A binder at this site has to cover exposed hydrophobic side chains while satisfying the polar and charged groups scattered among them. The surface is mostly helical and belongs to a glyoxalase/fosfomycin resistance/dioxygenase domain-containing protein from Pseudomonadota. All structures and binding effects here were computed from modelled interfaces, not measured.

Target sequence: MVALKARTWLVAQTFHATALAHGGKSEGAPGLRPHYGKDFYVAYVRDPDGNKLAAVCRGFVELQEASS

Starting antibody Fv: VH: QVQLQESGPGLVKPSQTLSLTCSFSGFSLSTDDVNIGWIRQPSGKGLEWLAHIIEGDLKSYNPSLKSRLTISKDTSKNQVSLKITSVTAADTAVYFCARILDDKLAFGSWGQGTLVTVSS VL: DIQMTQSTSSLSASVGDRVTITCRASQSISNNLNWYQQKPGKAVKLLIYWASRLQSGVPSRFSGSGSGTDYTLTISSLQQEDFATYFCQQSYPLPWTFGQGTKLEIK

Numbering is sequential along each chain. Antibody residues are marked VH or VL, and unmarked residues are the target's. Each mutant was built on, and compared with, the best design so far.

## Mutant 1

VH Leu105Phe came out far behind in the prediction. This CDR-H3 leucine had nestled among Trp9, Leu10, Gln13 and Tyr41. Phenylalanine kept all but Tyr41, and VL Tyr92 lost Ala29, suggesting that the rigid ring fitted poorly.

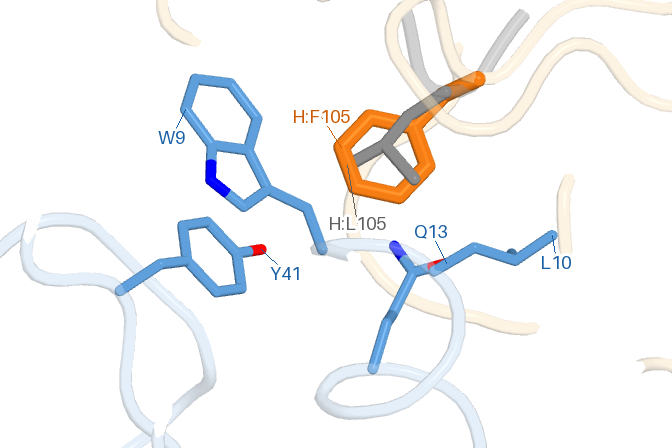
VH Leu105Phe is shown with Trp9, Leu10, Gln13 and Tyr41, the old side chain gray, the new one orange and target residues blue. The close-ups each come from a single predicted structure, whose polar contacts are dashed; the discussion ignores those that don't recur across predictions.

## Mutant 2

With VL Ser91Phe + Tyr92Leu, computed binding went down. Both CDR-L3 positions still hydrogen-bonded to Gln13 through their backbones, but leucine lacked the tyrosine's contact with Ala29, and VH Asp102 left Phe60. Either mutation could have been responsible.

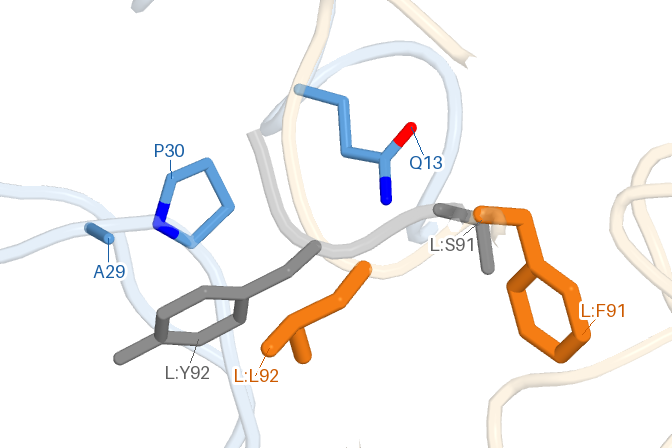
VL Ser91Phe + Tyr92Leu appear with Gln13, Ala29 and Pro30.

## Mutant 3

The calculation strongly disfavored VH His52Asp + VL Trp50Gly. The CDR-H2 histidine had hydrogen-bonded to Thr14, and the CDR-L2 tryptophan had lain against Trp9 and Ala66. Neither replacement held a lasting contact, and the antibody shifted, plausibly because both chains lost a foothold.

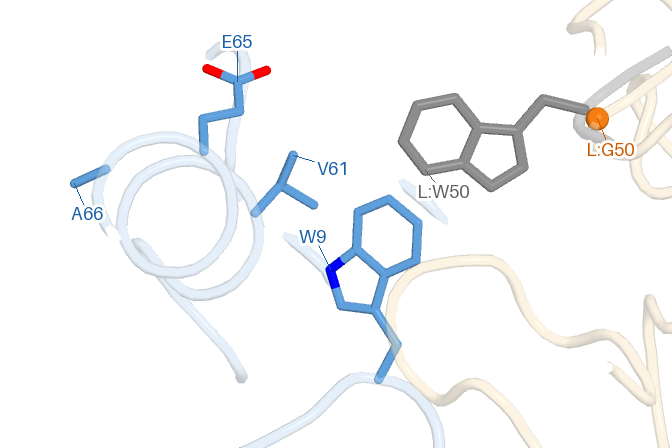
VL Trp50Gly is drawn with Trp9, Val61, Glu65 and Ala66.

## Mutant 4

VH Ile100Leu sent computed binding sharply down. The CDR-H3 isoleucine had touched Leu10, whereas the mutant could not be placed reliably on the target. These side chains are isomers, so branching may have mattered, but the contacts did not explain so large an effect.

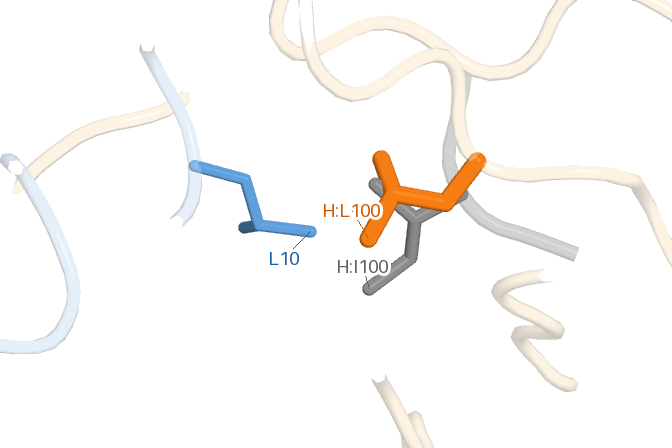
VH Ile100Leu is shown with Leu10.

## Mutant 5

VH Ser60Thr + Leu105Pro fell well behind in the prediction. VH Ser60 had only grazed the target. Proline kept Trp9 and Gln13 but lost Leu10 and Tyr41, and the antibody moved, breaking the VH Asp33 salt bridge to Arg7 and the VH His52 bond to Thr14. Proline's constrained backbone may have reshaped CDR-H3.

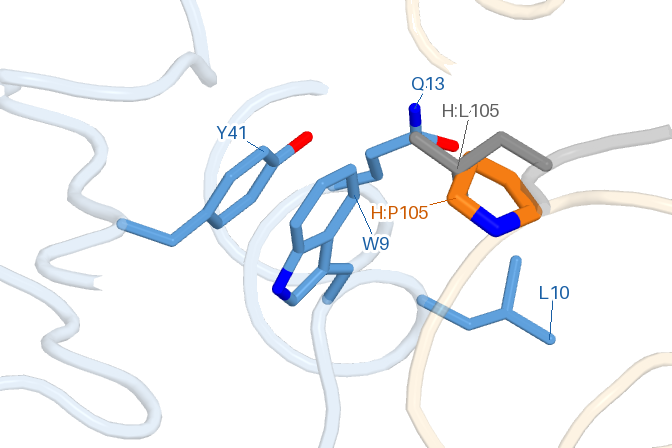
VH Leu105Pro appears with Trp9, Leu10, Gln13 and Tyr41.

## Mutant 6

VH Glu55Leu + VL Tyr92Leu was disfavored by the calculation. In CDR-H2, leucine preserved glutamate's contact with Val11 but could not replace its salt bridge to Arg7. The VL mutation again gave up Ala29, so both losses may have contributed.

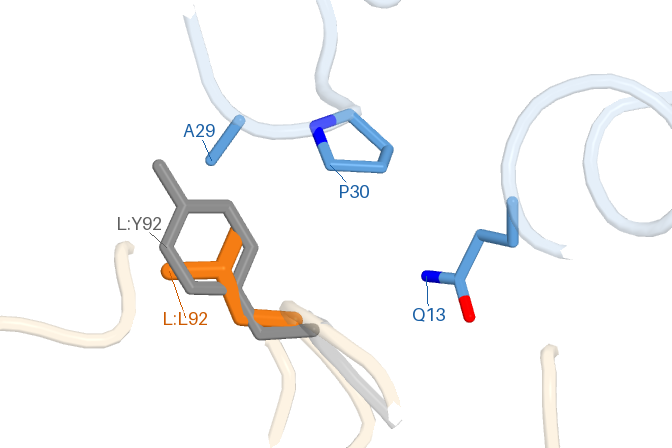
VL Tyr92Leu is drawn with Gln13, Ala29 and Pro30.

## Mutant 7

Computed binding dropped steeply with VH Ile54Asp + Ile100Met. VH Ile54 had covered Leu10, Val11 and Thr14, with VH Ile100 also meeting Leu10. Both replacements disengaged as the antibody repositioned. Burying aspartate against this largely nonpolar patch would be costly, though methionine may have shared the blame.

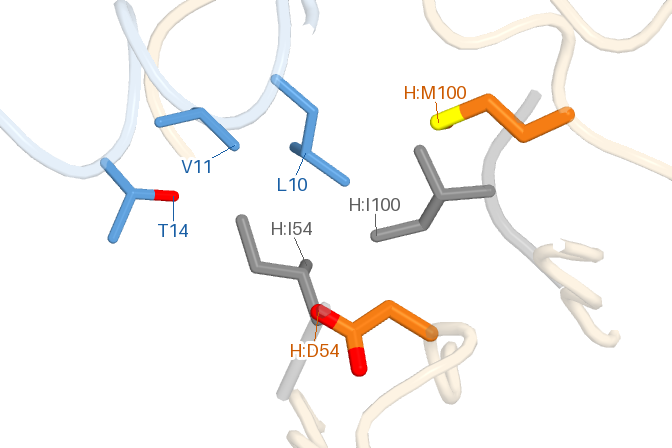
VH Ile54Asp + Ile100Met are shown with Leu10, Val11 and Thr14.

## Mutant 8

VH His52Tyr + VL Arg53Lys came out behind in the prediction. Tyrosine retained the hydrogen bond to Thr14 and added contact with Leu10, while lysine in CDR-L2 lost arginine's bond to the Glu65 backbone. That hinted at a role for arginine's longer reach and multiple donors, although the mutations were not separated.

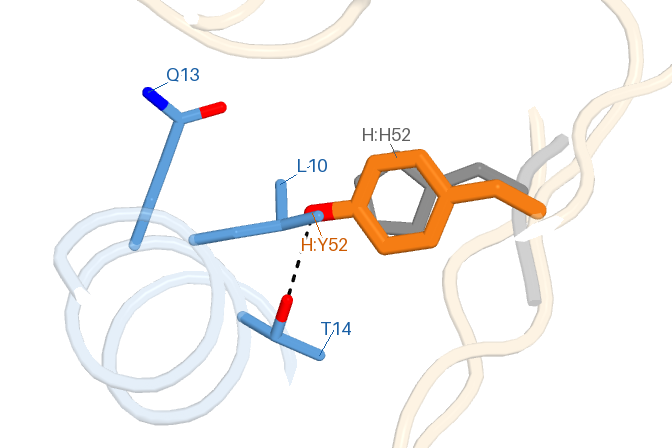
VH His52Tyr appears with Leu10, Gln13 and Thr14.

## Mutant 9

VH Glu55Gln + VL Trp50Leu was heavily disfavored by the calculation. It removed a charge that had paired with Arg7 and a broad ring that had met Trp9 and Ala66. The resulting complex was too uncertain to reveal new contacts.

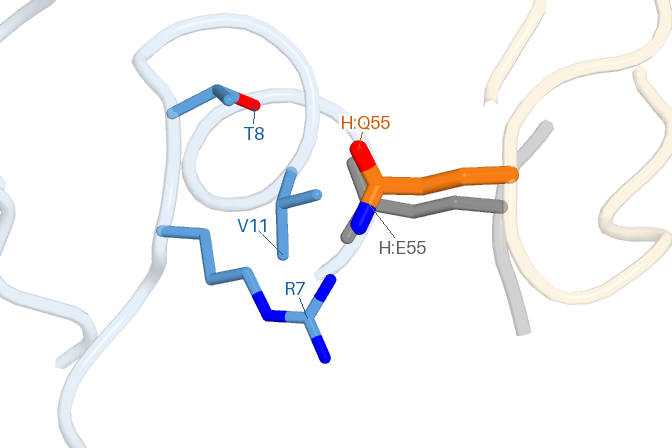
VH Glu55Gln is drawn with Arg7, Thr8 and Val11.

## Mutant 10

The prediction put VL Leu94Thr far behind. Leucine had rested on Gln13 and Ala17, which the shorter, more polar threonine only brushed. VL Tyr92 also lost its backbone bond to Gln13, so leucine may have helped seat CDR-L3.

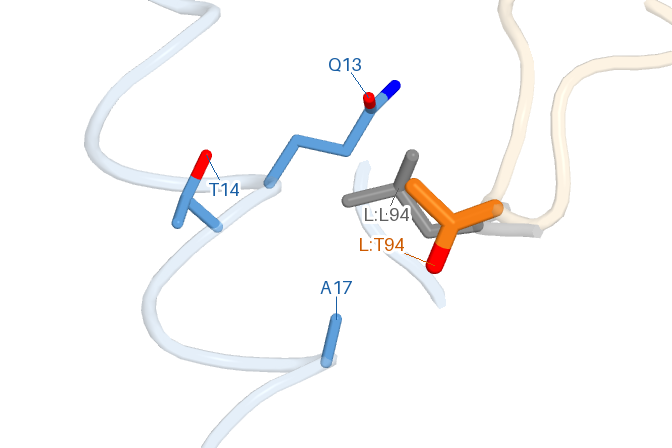
VL Leu94Thr is shown with Gln13, Thr14 and Ala17.

## Mutant 11

With VH Ile54Trp, computed binding fell a long way. Isoleucine's fit against Leu10, Val11 and Thr14 gave way to a model with no dependable binding orientation. Tryptophan is hydrophobic too, but was probably too bulky here.

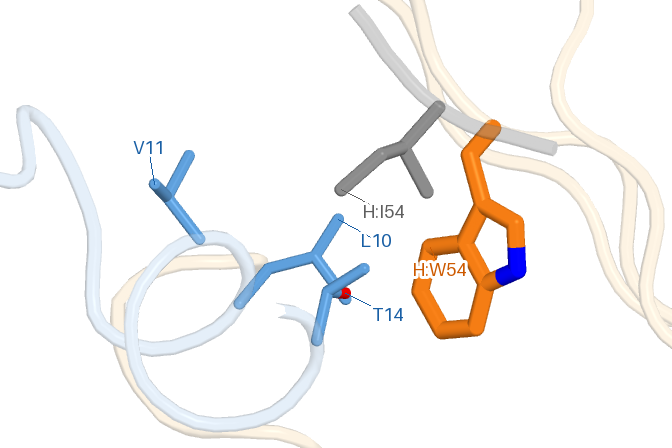
VH Ile54Trp appears with Leu10, Val11 and Thr14.

## Mutant 12

The calculation disfavored VH Asp102Gly + VL Arg53Thr. The CDR-H3 aspartate had touched Thr8, Leu10 and Phe60, whereas glycine made only a backbone-to-backbone hydrogen bond with Leu10. Threonine, like lysine earlier, lost the bond to the Glu65 backbone. The new interactions apparently did not cover the losses.

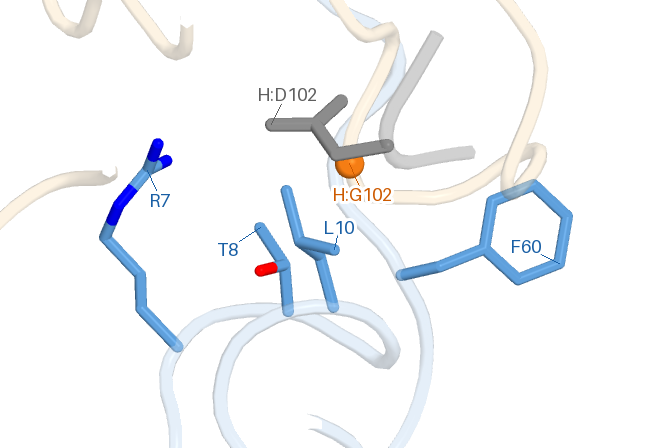
VH Asp102Gly is drawn with Arg7, Thr8, Leu10 and Phe60.

## Mutant 13

VH Glu55Gly + Asp102Thr trailed by a wide margin in the prediction. The original residues had between them contacted Arg7, Thr8, Leu10, Val11 and Phe60, and no trustworthy arrangement emerged without them. Removing two negative charges near Arg7 was one possible cause.

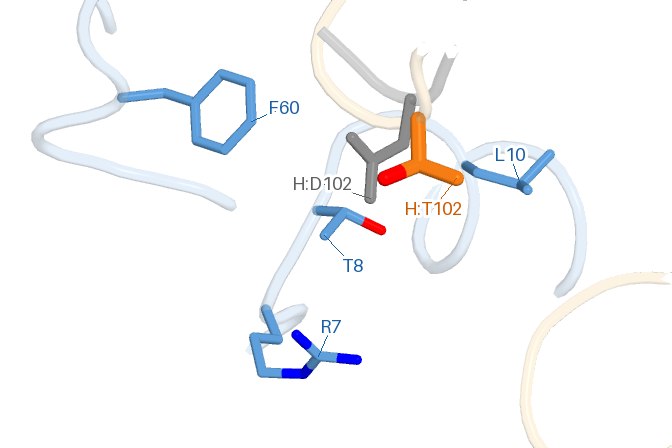
VH Asp102Thr is shown with Arg7, Thr8, Leu10 and Phe60.

## Mutant 14

VH Asp103Phe + VL Pro93Ala came out ahead in the prediction, replacing the starting Fv as the best design so far. Aspartate in CDR-H3 had touched only Phe60. Phenylalanine also reached Thr8 and Leu63, and its backbone hydrogen-bonded to Gln64. The alanine, like the proline, merely skimmed Gln13.

Elsewhere, VL Arg53 gained a salt bridge to Glu65, while VH Asp33 lost its bridge to Arg7. Better coverage of the nonpolar Phe60 and Leu63 was a plausible explanation, but an effect of alanine on CDR-L3 could not be excluded.

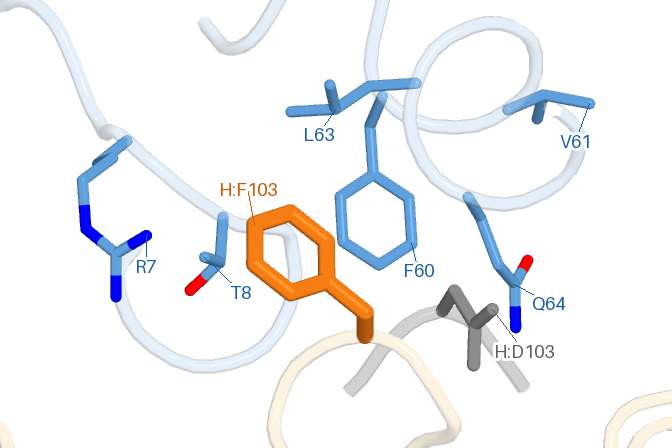
VH Asp103Phe appears with Thr8, Phe60, Leu63 and Gln64.

## Mutant 15

VL Trp50Tyr + Trp96Gln lowered computed binding greatly. In the updated design, VL Trp50 had leaned on Trp9 and Gln64, while VL Trp96 had covered Leu10 and hydrogen-bonded to Gln13. Tyrosine held no persistent contact, glutamine scarcely reached Leu10, and the Glu65 salt bridge disappeared. The smaller side chains apparently could not replace the indole surfaces.

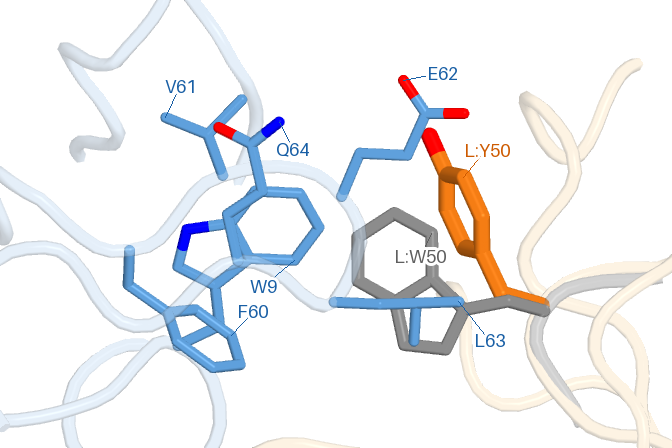
VL Trp50Tyr is drawn with Trp9, Phe60, Val61 and Gln64.

## Mutant 16

VH Asn35Tyr was favored by the calculation and was carried forward alongside VH Asp103Phe + VL Pro93Ala. The CDR-H1 asparagine had contacted only Leu10. Tyrosine kept that contact and added hydrogen bonds to Arg7 and Thr8, while VH His52 moved against Leu10 and VH Leu105 left it.

This gain belonged to a single mutation. Tyrosine probably suited the spot because its ring could cover leucine while its hydroxyl reached the adjoining polar loop.

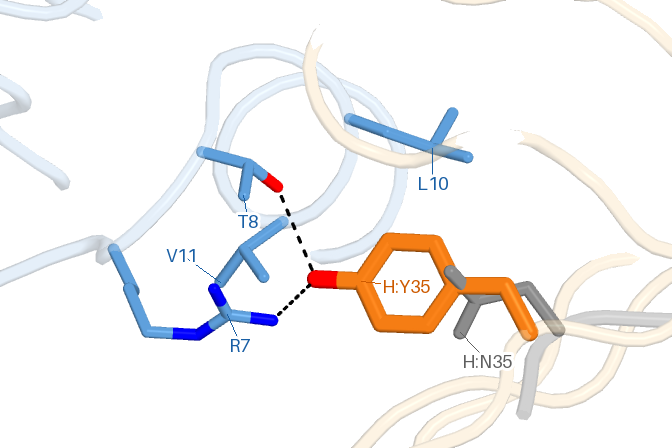
VH Asn35Tyr is shown with Arg7, Thr8, Leu10 and Val11.

## Mutant 17

Computed binding went up with VH Phe103Gln + Leu105Glu, and both were kept. Glutamine surrendered phenylalanine's packing but retained the backbone bond to Gln64. VH Leu105 had by then been touching Trp9 and Phe60. Glutamate preserved both contacts, added Leu10, and hydrogen-bonded to the backbones of Trp9 and Leu10.

Those two residues begin a helix, where unpaired backbone NH groups welcome a carboxylate. Such capping may have outweighed the lost aromatic contacts, though neither mutation was tested alone.

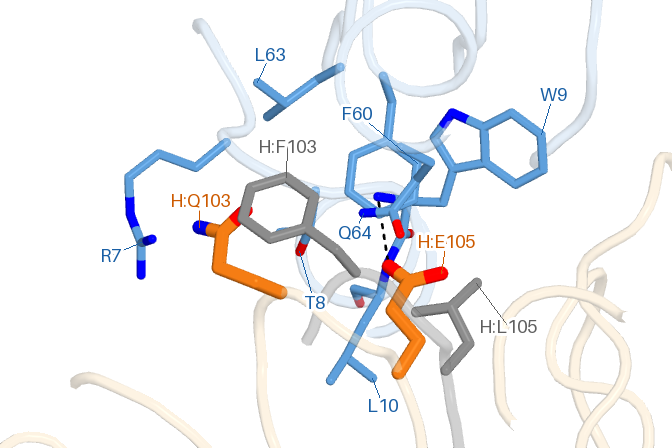
VH Phe103Gln + Leu105Glu appear with Trp9, Leu10, Phe60 and Gln64.

## What the predictions favored

The best design overall carried VH Asn35Tyr + Asp103Gln + Leu105Glu and VL Pro93Ala. It came out far ahead of the start in the prediction, with a confidently modelled interface.

Final Fv: VH: QVQLQESGPGLVKPSQTLSLTCSFSGFSLSTDDVYIGWIRQPSGKGLEWLAHIIEGDLKSYNPSLKSRLTISKDTSKNQVSLKITSVTAADTAVYFCARILDQKEAFGSWGQGTLVTVSS VL: DIQMTQSTSSLSASVGDRVTITCRASQSISNNLNWYQQKPGKAVKLLIYWASRLQSGVPSRFSGSGSGTDYTLTISSLQQEDFATYFCQQSYALPWTFGQGTKLEIK

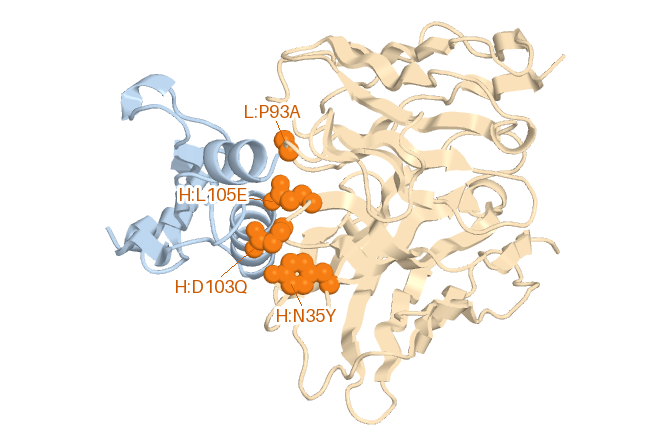
The final complex is shown with the target pale blue, the antibody pale orange and side chains differing from the start as orange spheres.

The predictions favored closely fitted hydrophobic cover for the helix running from Trp9. VH Ile54 lay against Val11 and Thr14, VL Leu94 against Gln13, and VL Trp96 against Leu10, while VL Trp50 spanned Trp9 and Phe60. Keeping VH Ile100 was also favored, although its direct contact did not persist in the final model.

Around that core, the favored polar residues had specific partners. VH Glu55 and Asp102 supplied negative charge for Arg7, VH Tyr35 bridged Arg7 and Leu10, VH His52 bonded to Thr14, and VH Glu105 met the exposed end of the helix. VL Arg53 reached the backbones of Gln64 and Glu65. The antibody's own backbone bonded to Gln13 at VL Ser91 and Tyr92, and to Gln64 at VH position 103, which accepted phenylalanine or glutamine.

The calculations argued most directly against large rings at VH positions 54 and 105, altered branching at VH position 100, and a small polar residue at VL position 94. Paired mutations also cautioned against shrinking the interface tryptophans of VL, replacing VL Arg53 or Tyr92, removing the acids near Arg7, or putting aspartate at VH position 54 or proline at VH position 105.